# Side-chain changes in a nanobody directed at an ArsR family regulator

The target is a bacterial ArsR family transcriptional regulator: MEAYQVLNALGDPTRRRIIELLGDRPHAVGELAERLPVSRPAVSQHLRVLAESGLVARESVGTRNVYRLDDPGVDALRSWLDGFWTTALTRFAGQAEQESRSPS

The starting binder is a nanobody (VHH): EVQLVESGGGLVQPGGSLTLSCAASGFIFKYFAMAWYRQAPGKKRELVAGINMSGIAAYDDSVKGRFTISRDNAKNSVYLQMNSLRAEDTAVYYCARLDILGIGGDVSVWGQGTLVTVSS

Predicted structure:
């Protein structure tokens, strides 16, 4: 059930990009908005959806609010995804063929 | 800055062994699936092995039983143990960070590569 809600939250490409950025480090809303082709209010709305799914948490650091990945929510999703790892690897093989023509 | 730095490549005789290492920095390593790719001269870059965040490994058929991928989240490192090396394993080997949680299927970051040469 929790994994299903998390997967639904990750159906949106912008929310997947937010999760990627938070995988690099915690970010404030403004920092995320600078890196995404959407408005700051849209970023805040996406973060609310991600927080409700359990994937992200907000942390008050001094006078700032930063968002980070939340380990319990990530762990629930990871456990579900482990069953699909072989299938995901097949997709990575396809991407490698494209990447080898244009390595960056 | 997100970086992947490979090491351990070199010249080895057929039947020999090498261990490749990949040191990662600039991201929260434990949230990402990682992989090794290789590219021989004149050939497409191909997946060798991948390892998800839980440590579950998967391998290309050409290396199964000979290569072992592993990760150490405390050291932000990925390893490739290569045994029973063959001439056809000669390639530049690349460490790769895959999409977060292994979901998207894309390589998000490439390392610079380390050359492995297997020859008599």
């Amino acid at each position: 059930m929790e994994a299903y809600q998390v997967l639904n939250a990750l159906g949106d490409p912008t929310r997947r990009r937010i999760i990627e950025l938070l995988g690099d480090r915690p970010h404030a809303v403004g920092e995320l908005a600078e890196r995404l082709p959407v408005s700051r209010p849209a970023v805040s709305q996406h973060l609310r959806v991600l927080a409700e799914s359990g994937l992200v948490a907000r942390e008050s650091v001094g006078t700032r609010n930063v968002y980070r990945l939340d380990d319990p929510g990530v762990d629930a999703l990871r456990s579900w995804l482990d069953g699909f790892w072989t299938t995901a690897l097949t997709r990575f093989a396809g991407q490698a063929e494209q990447e080898s023509r244009s390595p960056s | 800055e997100v970086q992947l730095v490979e090491s351990g490549g070199g010249l080895v005789q057929p039947g020999g062994s090498l261990t490749l290492s990949c040191a990662a920095s600039g991201f929260i390593f434990k949230y990402f699936a990682m992989a090794w790719y290789r590219q021989a001269p004149g050939k497409k870059r191909e997946l060798v092995a991948g390892i998800n965040m839980s440590g579950i490994a998967a391998y290309d058929d050409s290396v199964k039983g000979r290569f072992t991928i592993s990760r150490d989240n405390a050291k932000n490192s990925v390893y490739l143990q290569m045994n029973s090396l063959r001439a056809e394993d000669t390639a530049v080997y690349y460490c790769a960070r895959l999409d977060i949680l292994g979901i998207g299927g894309d390589v998000s970051v490439w390392g610079q590569g380390t050359l492995v040469t297997v020859s008599s």

The site is largely helical. It includes the target's acidic E20, D24 and D82, the basic R78, and nonpolar residues such as I19, V74, L77, L81, W85, L89 and F92. Numbering is sequential along each chain and follows no antibody scheme.

However plausible, the structures and binding effects described here are computed, not measured. Each candidate is made from, and compared with, the baseline, meaning the best design so far. All changes are to the binder.

## M53->Y/L98->V/G105->L

Together these changes sharply lower predicted affinity. In CDR2, Y53 lies against target R78 as methionine did. In CDR3, the shorter V98 loses target F92, while L105 reaches target W85, L89 and F92. The pose shifts, and the new packing apparently fails to compensate, though no single change can be blamed.

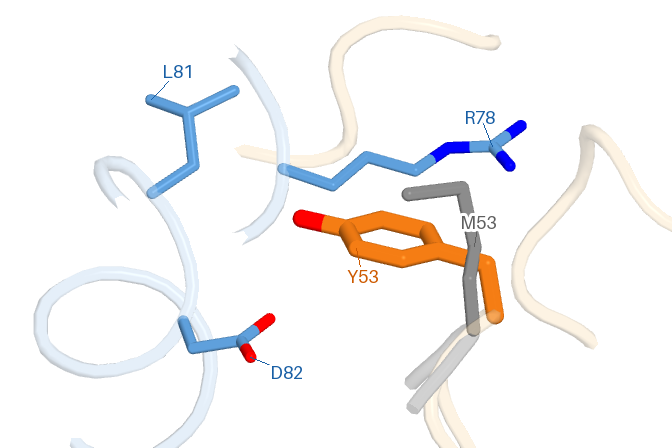
M53->Y beside target R78, L81 and D82, with the old side chain gray, the new one orange and target residues blue. Only one of the repeated predictions is pictured each time, with dashes for its possible hydrogen bonds; the discussion ignores those that don't recur across predictions.

## F32->Y/N52->Q/S54->D

Modelled binding for this candidate seems weaker than for the baseline. Binder N52 and S54 both hydrogen-bond to target D82, and neither replacement does. D54 gains a salt bridge to target R78 but brings its negative charge close to D82, probably a poor exchange. Binder Y32 keeps the contact with target G23.

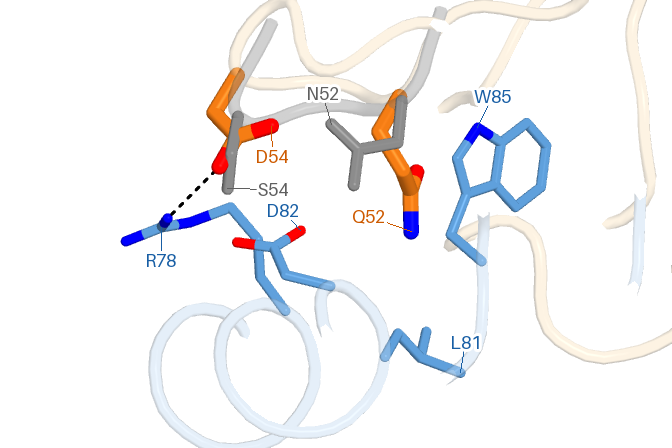
S54->D and N52->Q with target R78, L81, D82 and W85.

## N52->W/M53->D/A57->W

The prediction marks this combination as probably a worse binder. W52 rests against target R78 and W85 but gives up the hydrogen bond to D82. Binder D53 adds a salt bridge to target R78, W57 finds no stable partner, and the pose moves. Again, losing a bond to D82 may outweigh a new charge pair.

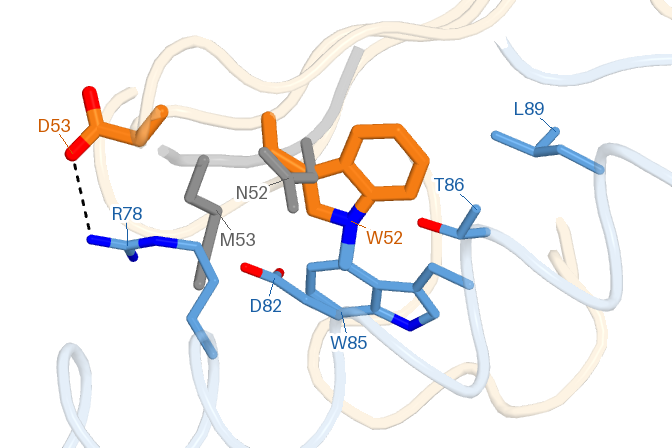
N52->W and M53->D near target R78, D82 and W85.

## Y31->I

Y31->I is expected to weaken the complex greatly. In CDR1, the tyrosine packs against target L69 and V74 and hydrogen-bonds to target D71. An isoleucine side chain cannot make that bond, which may matter in this baseline, but the candidate yields no reliable pose in which to check.

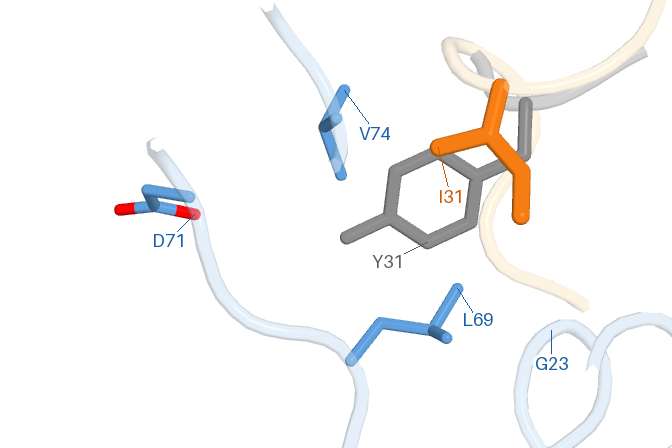
Y31->I with target L69, D71 and V74.

## G50->I

The effect of G50->I is to lower predicted affinity. The CDR2 glycine only grazes target W85 and L89, whereas isoleucine packs against L89. The pose shifts, and binder D99 leaves the like-charged target E20. Both contact differences look favorable, so they do not explain the loss.

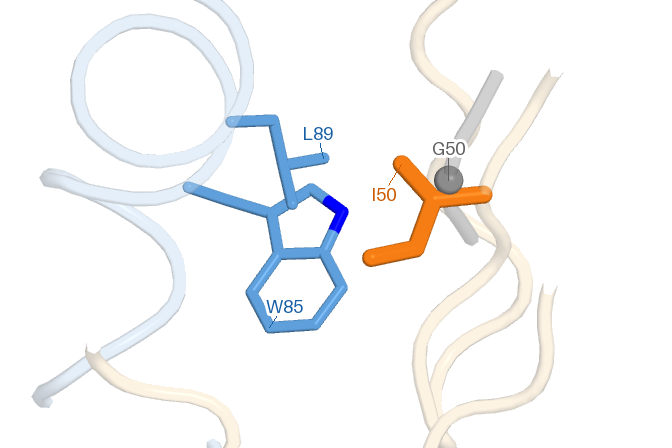
G50->I beside target W85 and L89.

## I28->E

Computed binding strength for I28->E falls below that of the baseline. This CDR1 position keeps its backbone hydrogen bond and packing with target G23, but loses contact with target D24. A carboxylate is plausibly a poor neighbor for that acidic residue.

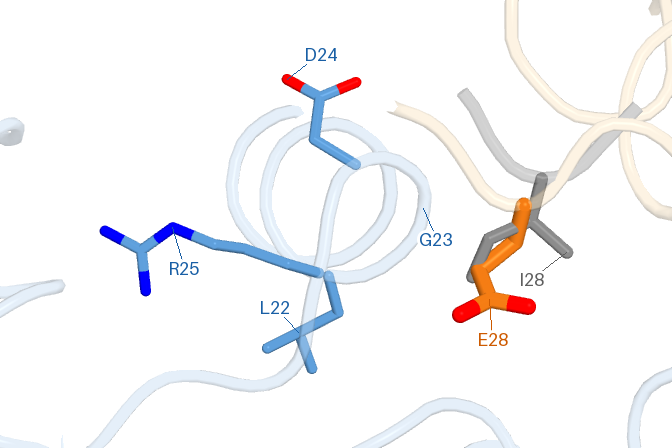
I28->E alongside target L22, G23, D24 and R25.

## N52->S/M53->L/I56->K

This set of CDR2 changes is predicted to be roughly neutral. S52 retains the hydrogen bond to target D82, and L53 still meets target R78. K56 preserves the isoleucine's contacts with target D82 and W85 and adds a bond to the D82 backbone. The loop seems tolerant when its interactions survive. The starting design remains the baseline.

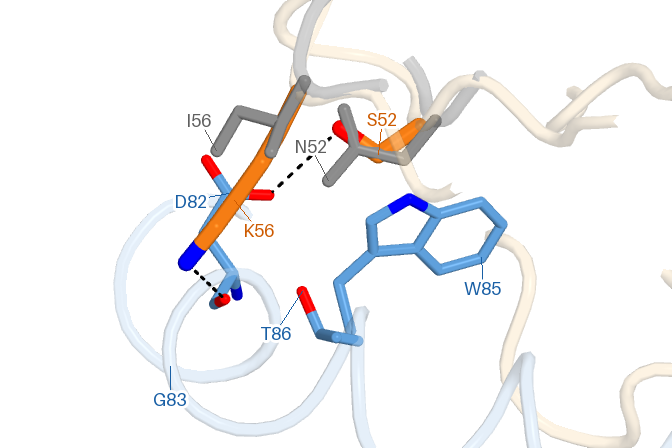
I56->K and N52->S with target D82, W85 and T86.

## L101->F

L101->F is expected to strengthen the complex. The CDR3 leucine only brushes target V74, L77 and L81, while phenylalanine settles against target I19, L55, V74 and L77. The larger ring appears to fill a hydrophobic space that leucine leaves partly empty. Made alone, this change earns the credit, and it is carried forward.

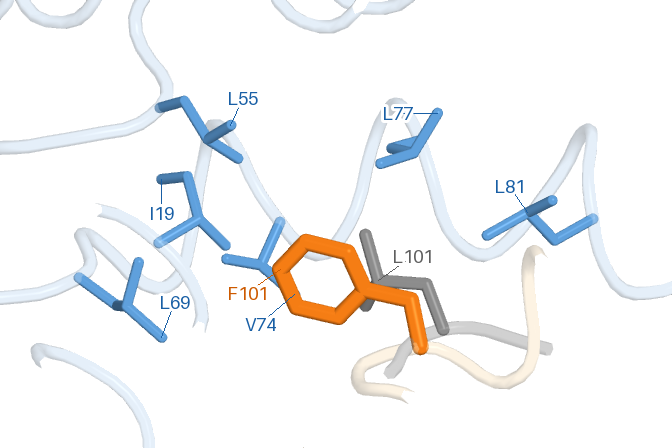
L101->F among target I19, L55, V74, L77 and L81.

## N52->S/L98->F/F101->P

These changes reduce predicted affinity severely, and no dependable pose emerges. Binder S52 was tolerated earlier, and L98 has only a marginal contact with target W85 to lose. Suspicion therefore falls on P101, which removes the newly packed ring and constrains the CDR3 backbone, although its effect is not isolated.

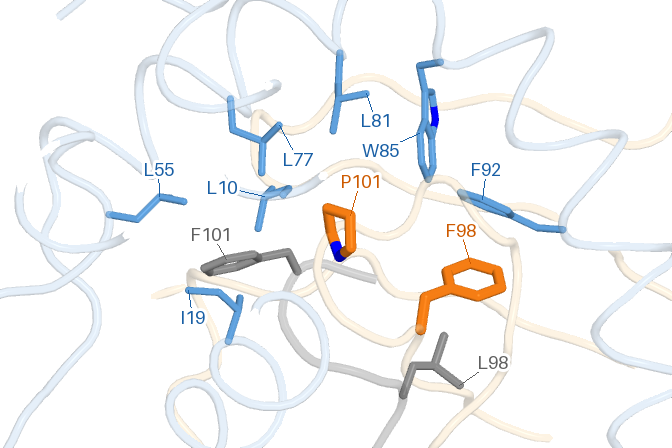
F101->P and L98->F with target I19, L55, L77, W85 and F92.

## L98->F/D99->K/G102->N

Modelled binding for this candidate appears stronger than for the baseline. F98 packs against the aromatic target residues W85 and F92, where leucine scarcely reached W85. K99 has no stable contact but removes a negative charge near target E20. Binder N102 also lacks a partner, while F101 gains target L81. Better packing and less repulsion may both contribute, and all three changes enter the baseline.

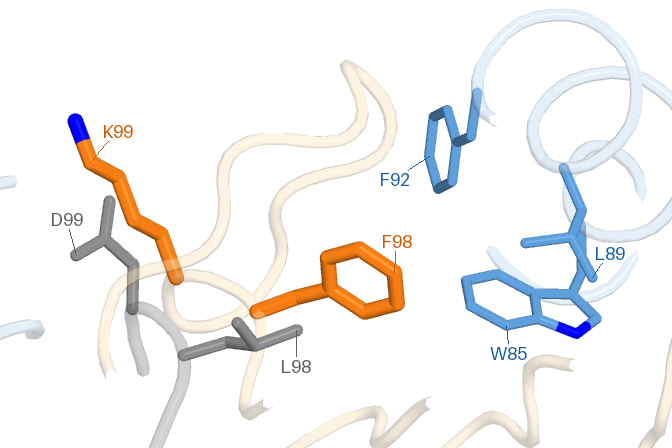
L98->F and D99->K with target W85, L89 and F92.

## I100->P

By prediction, I100->P probably makes a worse binder. Proline touches target I19 and E20 as isoleucine does. Elsewhere, binder K99 gains target E20 and binder M53 loses target V74. These small differences explain little, though proline's rigidity and lack of an amide hydrogen may suit CDR3 poorly.

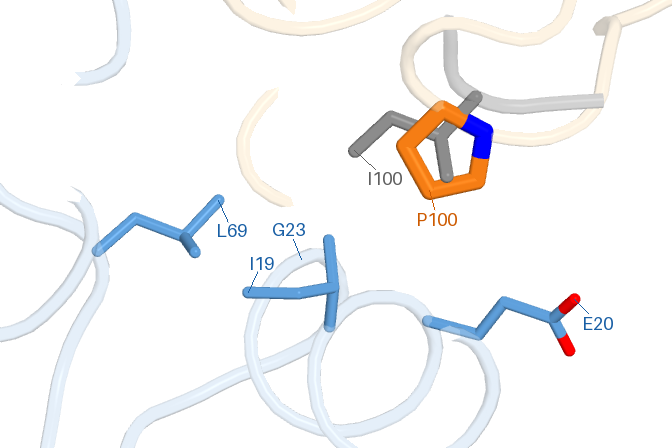
I100->P near target I19, E20, G23 and L69.

## Y31->I/F32->Y/N102->G

This combination is expected to give a stronger complex. The pose shifts, with I31 lying against target V74 and R78 and the hydrogen bond to target D71 gone. Y32 stays on target G23, and the restored G102 makes only glancing contacts. Binder I28 gains target L69 and V74, and binder V2 replaces F27 against target D24. Binder K30 loses its salt bridge to target D71, and binder L47 loses target L89.

All three changes are carried forward. Since Y31->I fared badly alone, its effect seems to depend on context, either the accompanying changes or the remodelled CDR3.

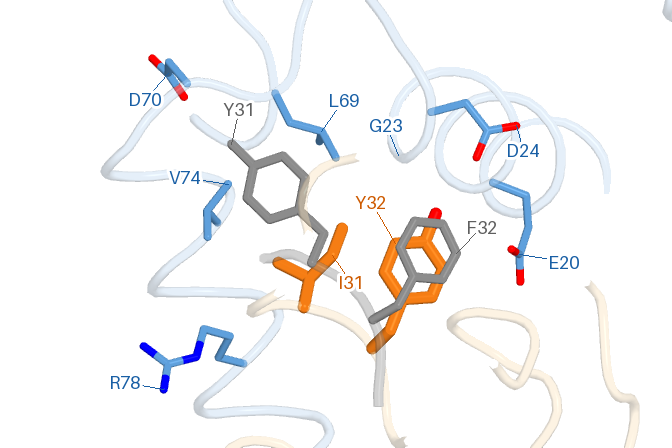
Y31->I and F32->Y with target G23, D24, L69, V74 and R78.

## K99->Y

K99->Y leaves predicted affinity essentially unchanged. Both side chains rest against target E20, suggesting that this CDR3 position does not need a positive charge. The baseline keeps lysine.

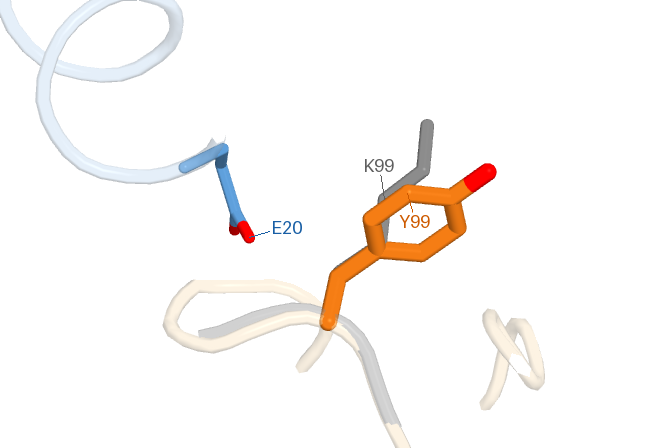
K99->Y beside target E20.

## N52->S/F98->P/F101->P

Computed binding for this candidate is far weaker than for the baseline, and it cannot be placed reliably. In the baseline, binder F98 covers target W85, L89 and F92, while binder F101 now sits among target L10, R16, I19, E20, L77, W80 and L81. The prolines remove both rings and may distort CDR3. Replacing N52 also puts its hydrogen bonds to target D82 and T86 at risk.

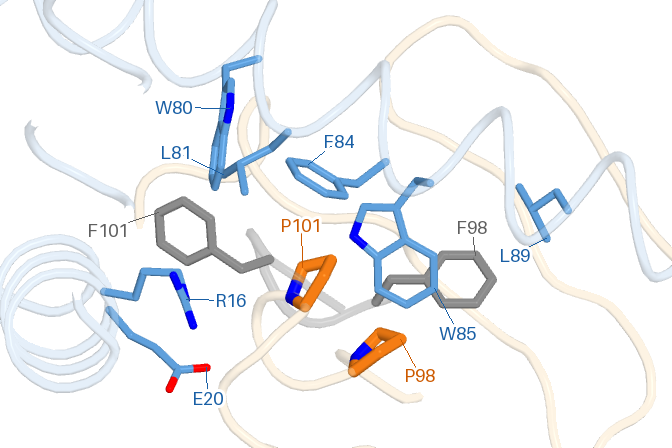
F101->P and F98->P with target R16, E20, W80, L81, W85 and L89.

## F27->Y/F98->Q/G102->Y

The prediction here is of a much worse binder. Polar Q98 hardly reaches target W85 and loses L89 and F92. Binder Y27 and Y102 gain packing on target D24 and W85 respectively, but binder I31, L47 and N52 each lose an interaction. Aromatic rings added elsewhere do not seem to replace the one at position 98.

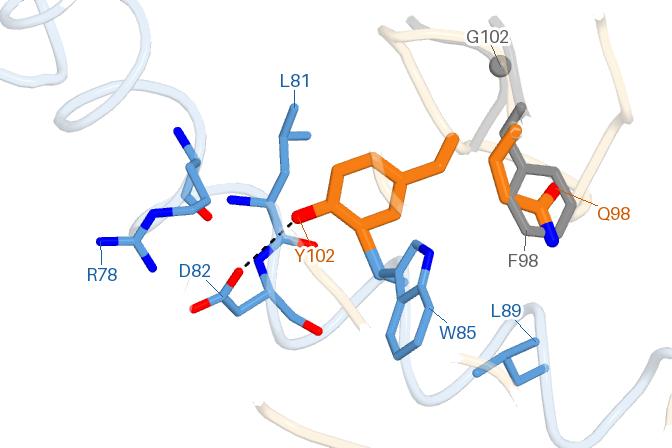
G102->Y and F98->Q near target L81, W85 and L89, with the old binder superimposed on the new pose.

## F98->I/I103->Y/G105->E

These CDR3 changes are expected to weaken the complex substantially. I98 keeps only target W85, Y103 trades target W85 for F84 while retaining A88, and E105 has no lasting contact. Binder N52 also loses its hydrogen bonds to target D82. Hydrophobicity alone may be insufficient at position 98, although the other changes could share the blame.

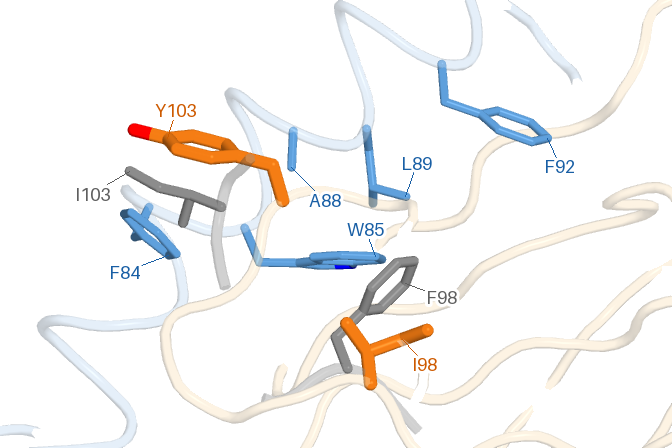
I103->Y and F98->I with target F84, W85, A88, L89 and F92.

## I31->Y/K99->E/F101->L

The effect on the binder is a large drop in predicted affinity. L101 retains only target L77 from the phenylalanine's broad set of partners, and E99 loses contact with the like-charged target E20. The pose shifts, and binder Y31 and K30 recover their bonds to target D71, while binder I28 leaves target L69 and V74. Losing the ring probably matters, given the earlier gain from L101->F alone.

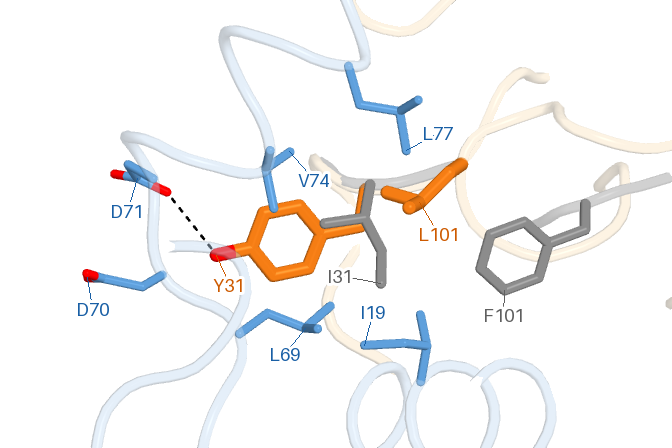
F101->L and I31->Y near target I19, L69, D71, V74 and L77, with the old binder overlaid on the new pose.

## R97->E

Modelled binding strength for R97->E lies far below that of the baseline. The arginine at the base of CDR3 forms a salt bridge with target D24, and glutamate turns this into a meeting of two negative charges, the likely cause. Binder K99 and I100 also lose interactions with target E20, and a new hydrogen bond from binder Y32 to target D24 does not compensate.

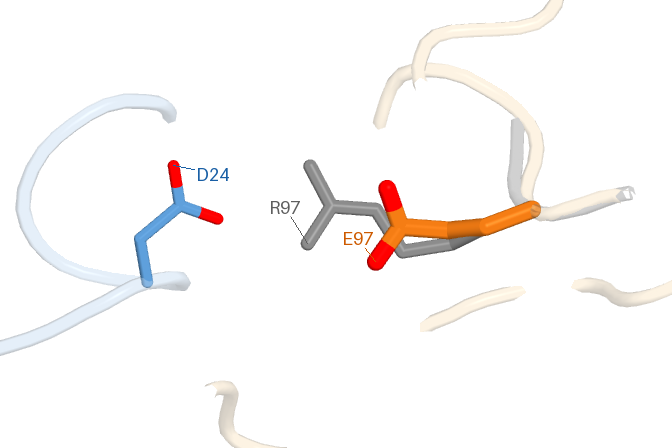
R97->E beside target D24.

## Y31->I/F32->Y/L98->F/D99->K/L101->F

The best design overall is the baseline established by Y31->I/F32->Y/N102->G, which inherits L98->F, D99->K and L101->F. It is predicted to bind far better than the starting nanobody, and its interface is modelled with confidence.

Its sequence is: EVQLVESGGGLVQPGGSLTLSCAASGFIFKIYAMAWYRQAPGKKRELVAGINMSGIAAYDDSVKGRFTISRDNAKNSVYLQMNSLRAEDTAVYYCARFKIFGIGGDVSVWGQGTLVTVSS

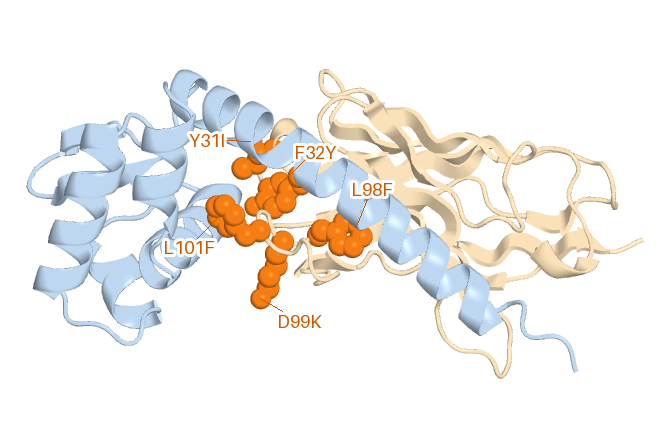
The whole final complex, with the target pale blue, the binder pale orange and side chains that differ from the start as orange spheres.

Against this target, the predictions favor a CDR3 that presents two aromatic rings. Binder F101, supported by an isolated change, fills the space around target I19, L77 and L81. Binder F98, supported only by combined changes, covers target W85, L89 and F92. Candidates that replace either ring fare much worse.

Around this core, the predictions favor side chains that complement the target's acids: arginine at binder position 97 for D24, a non-acidic residue such as lysine or tyrosine at 99 beside E20, and small, neutral hydrogen-bonding residues at 52 and 54 for D82. In CDR1 they favor nonpolar I28, while the choice between isoleucine and tyrosine at 31 depends on the rest of the design.

They disfavor acidic residues near those target acids, proline within CDR3, and isoleucine in place of binder G50. An added contact is not enough in itself, since several candidates gain one and are still predicted to bind less well.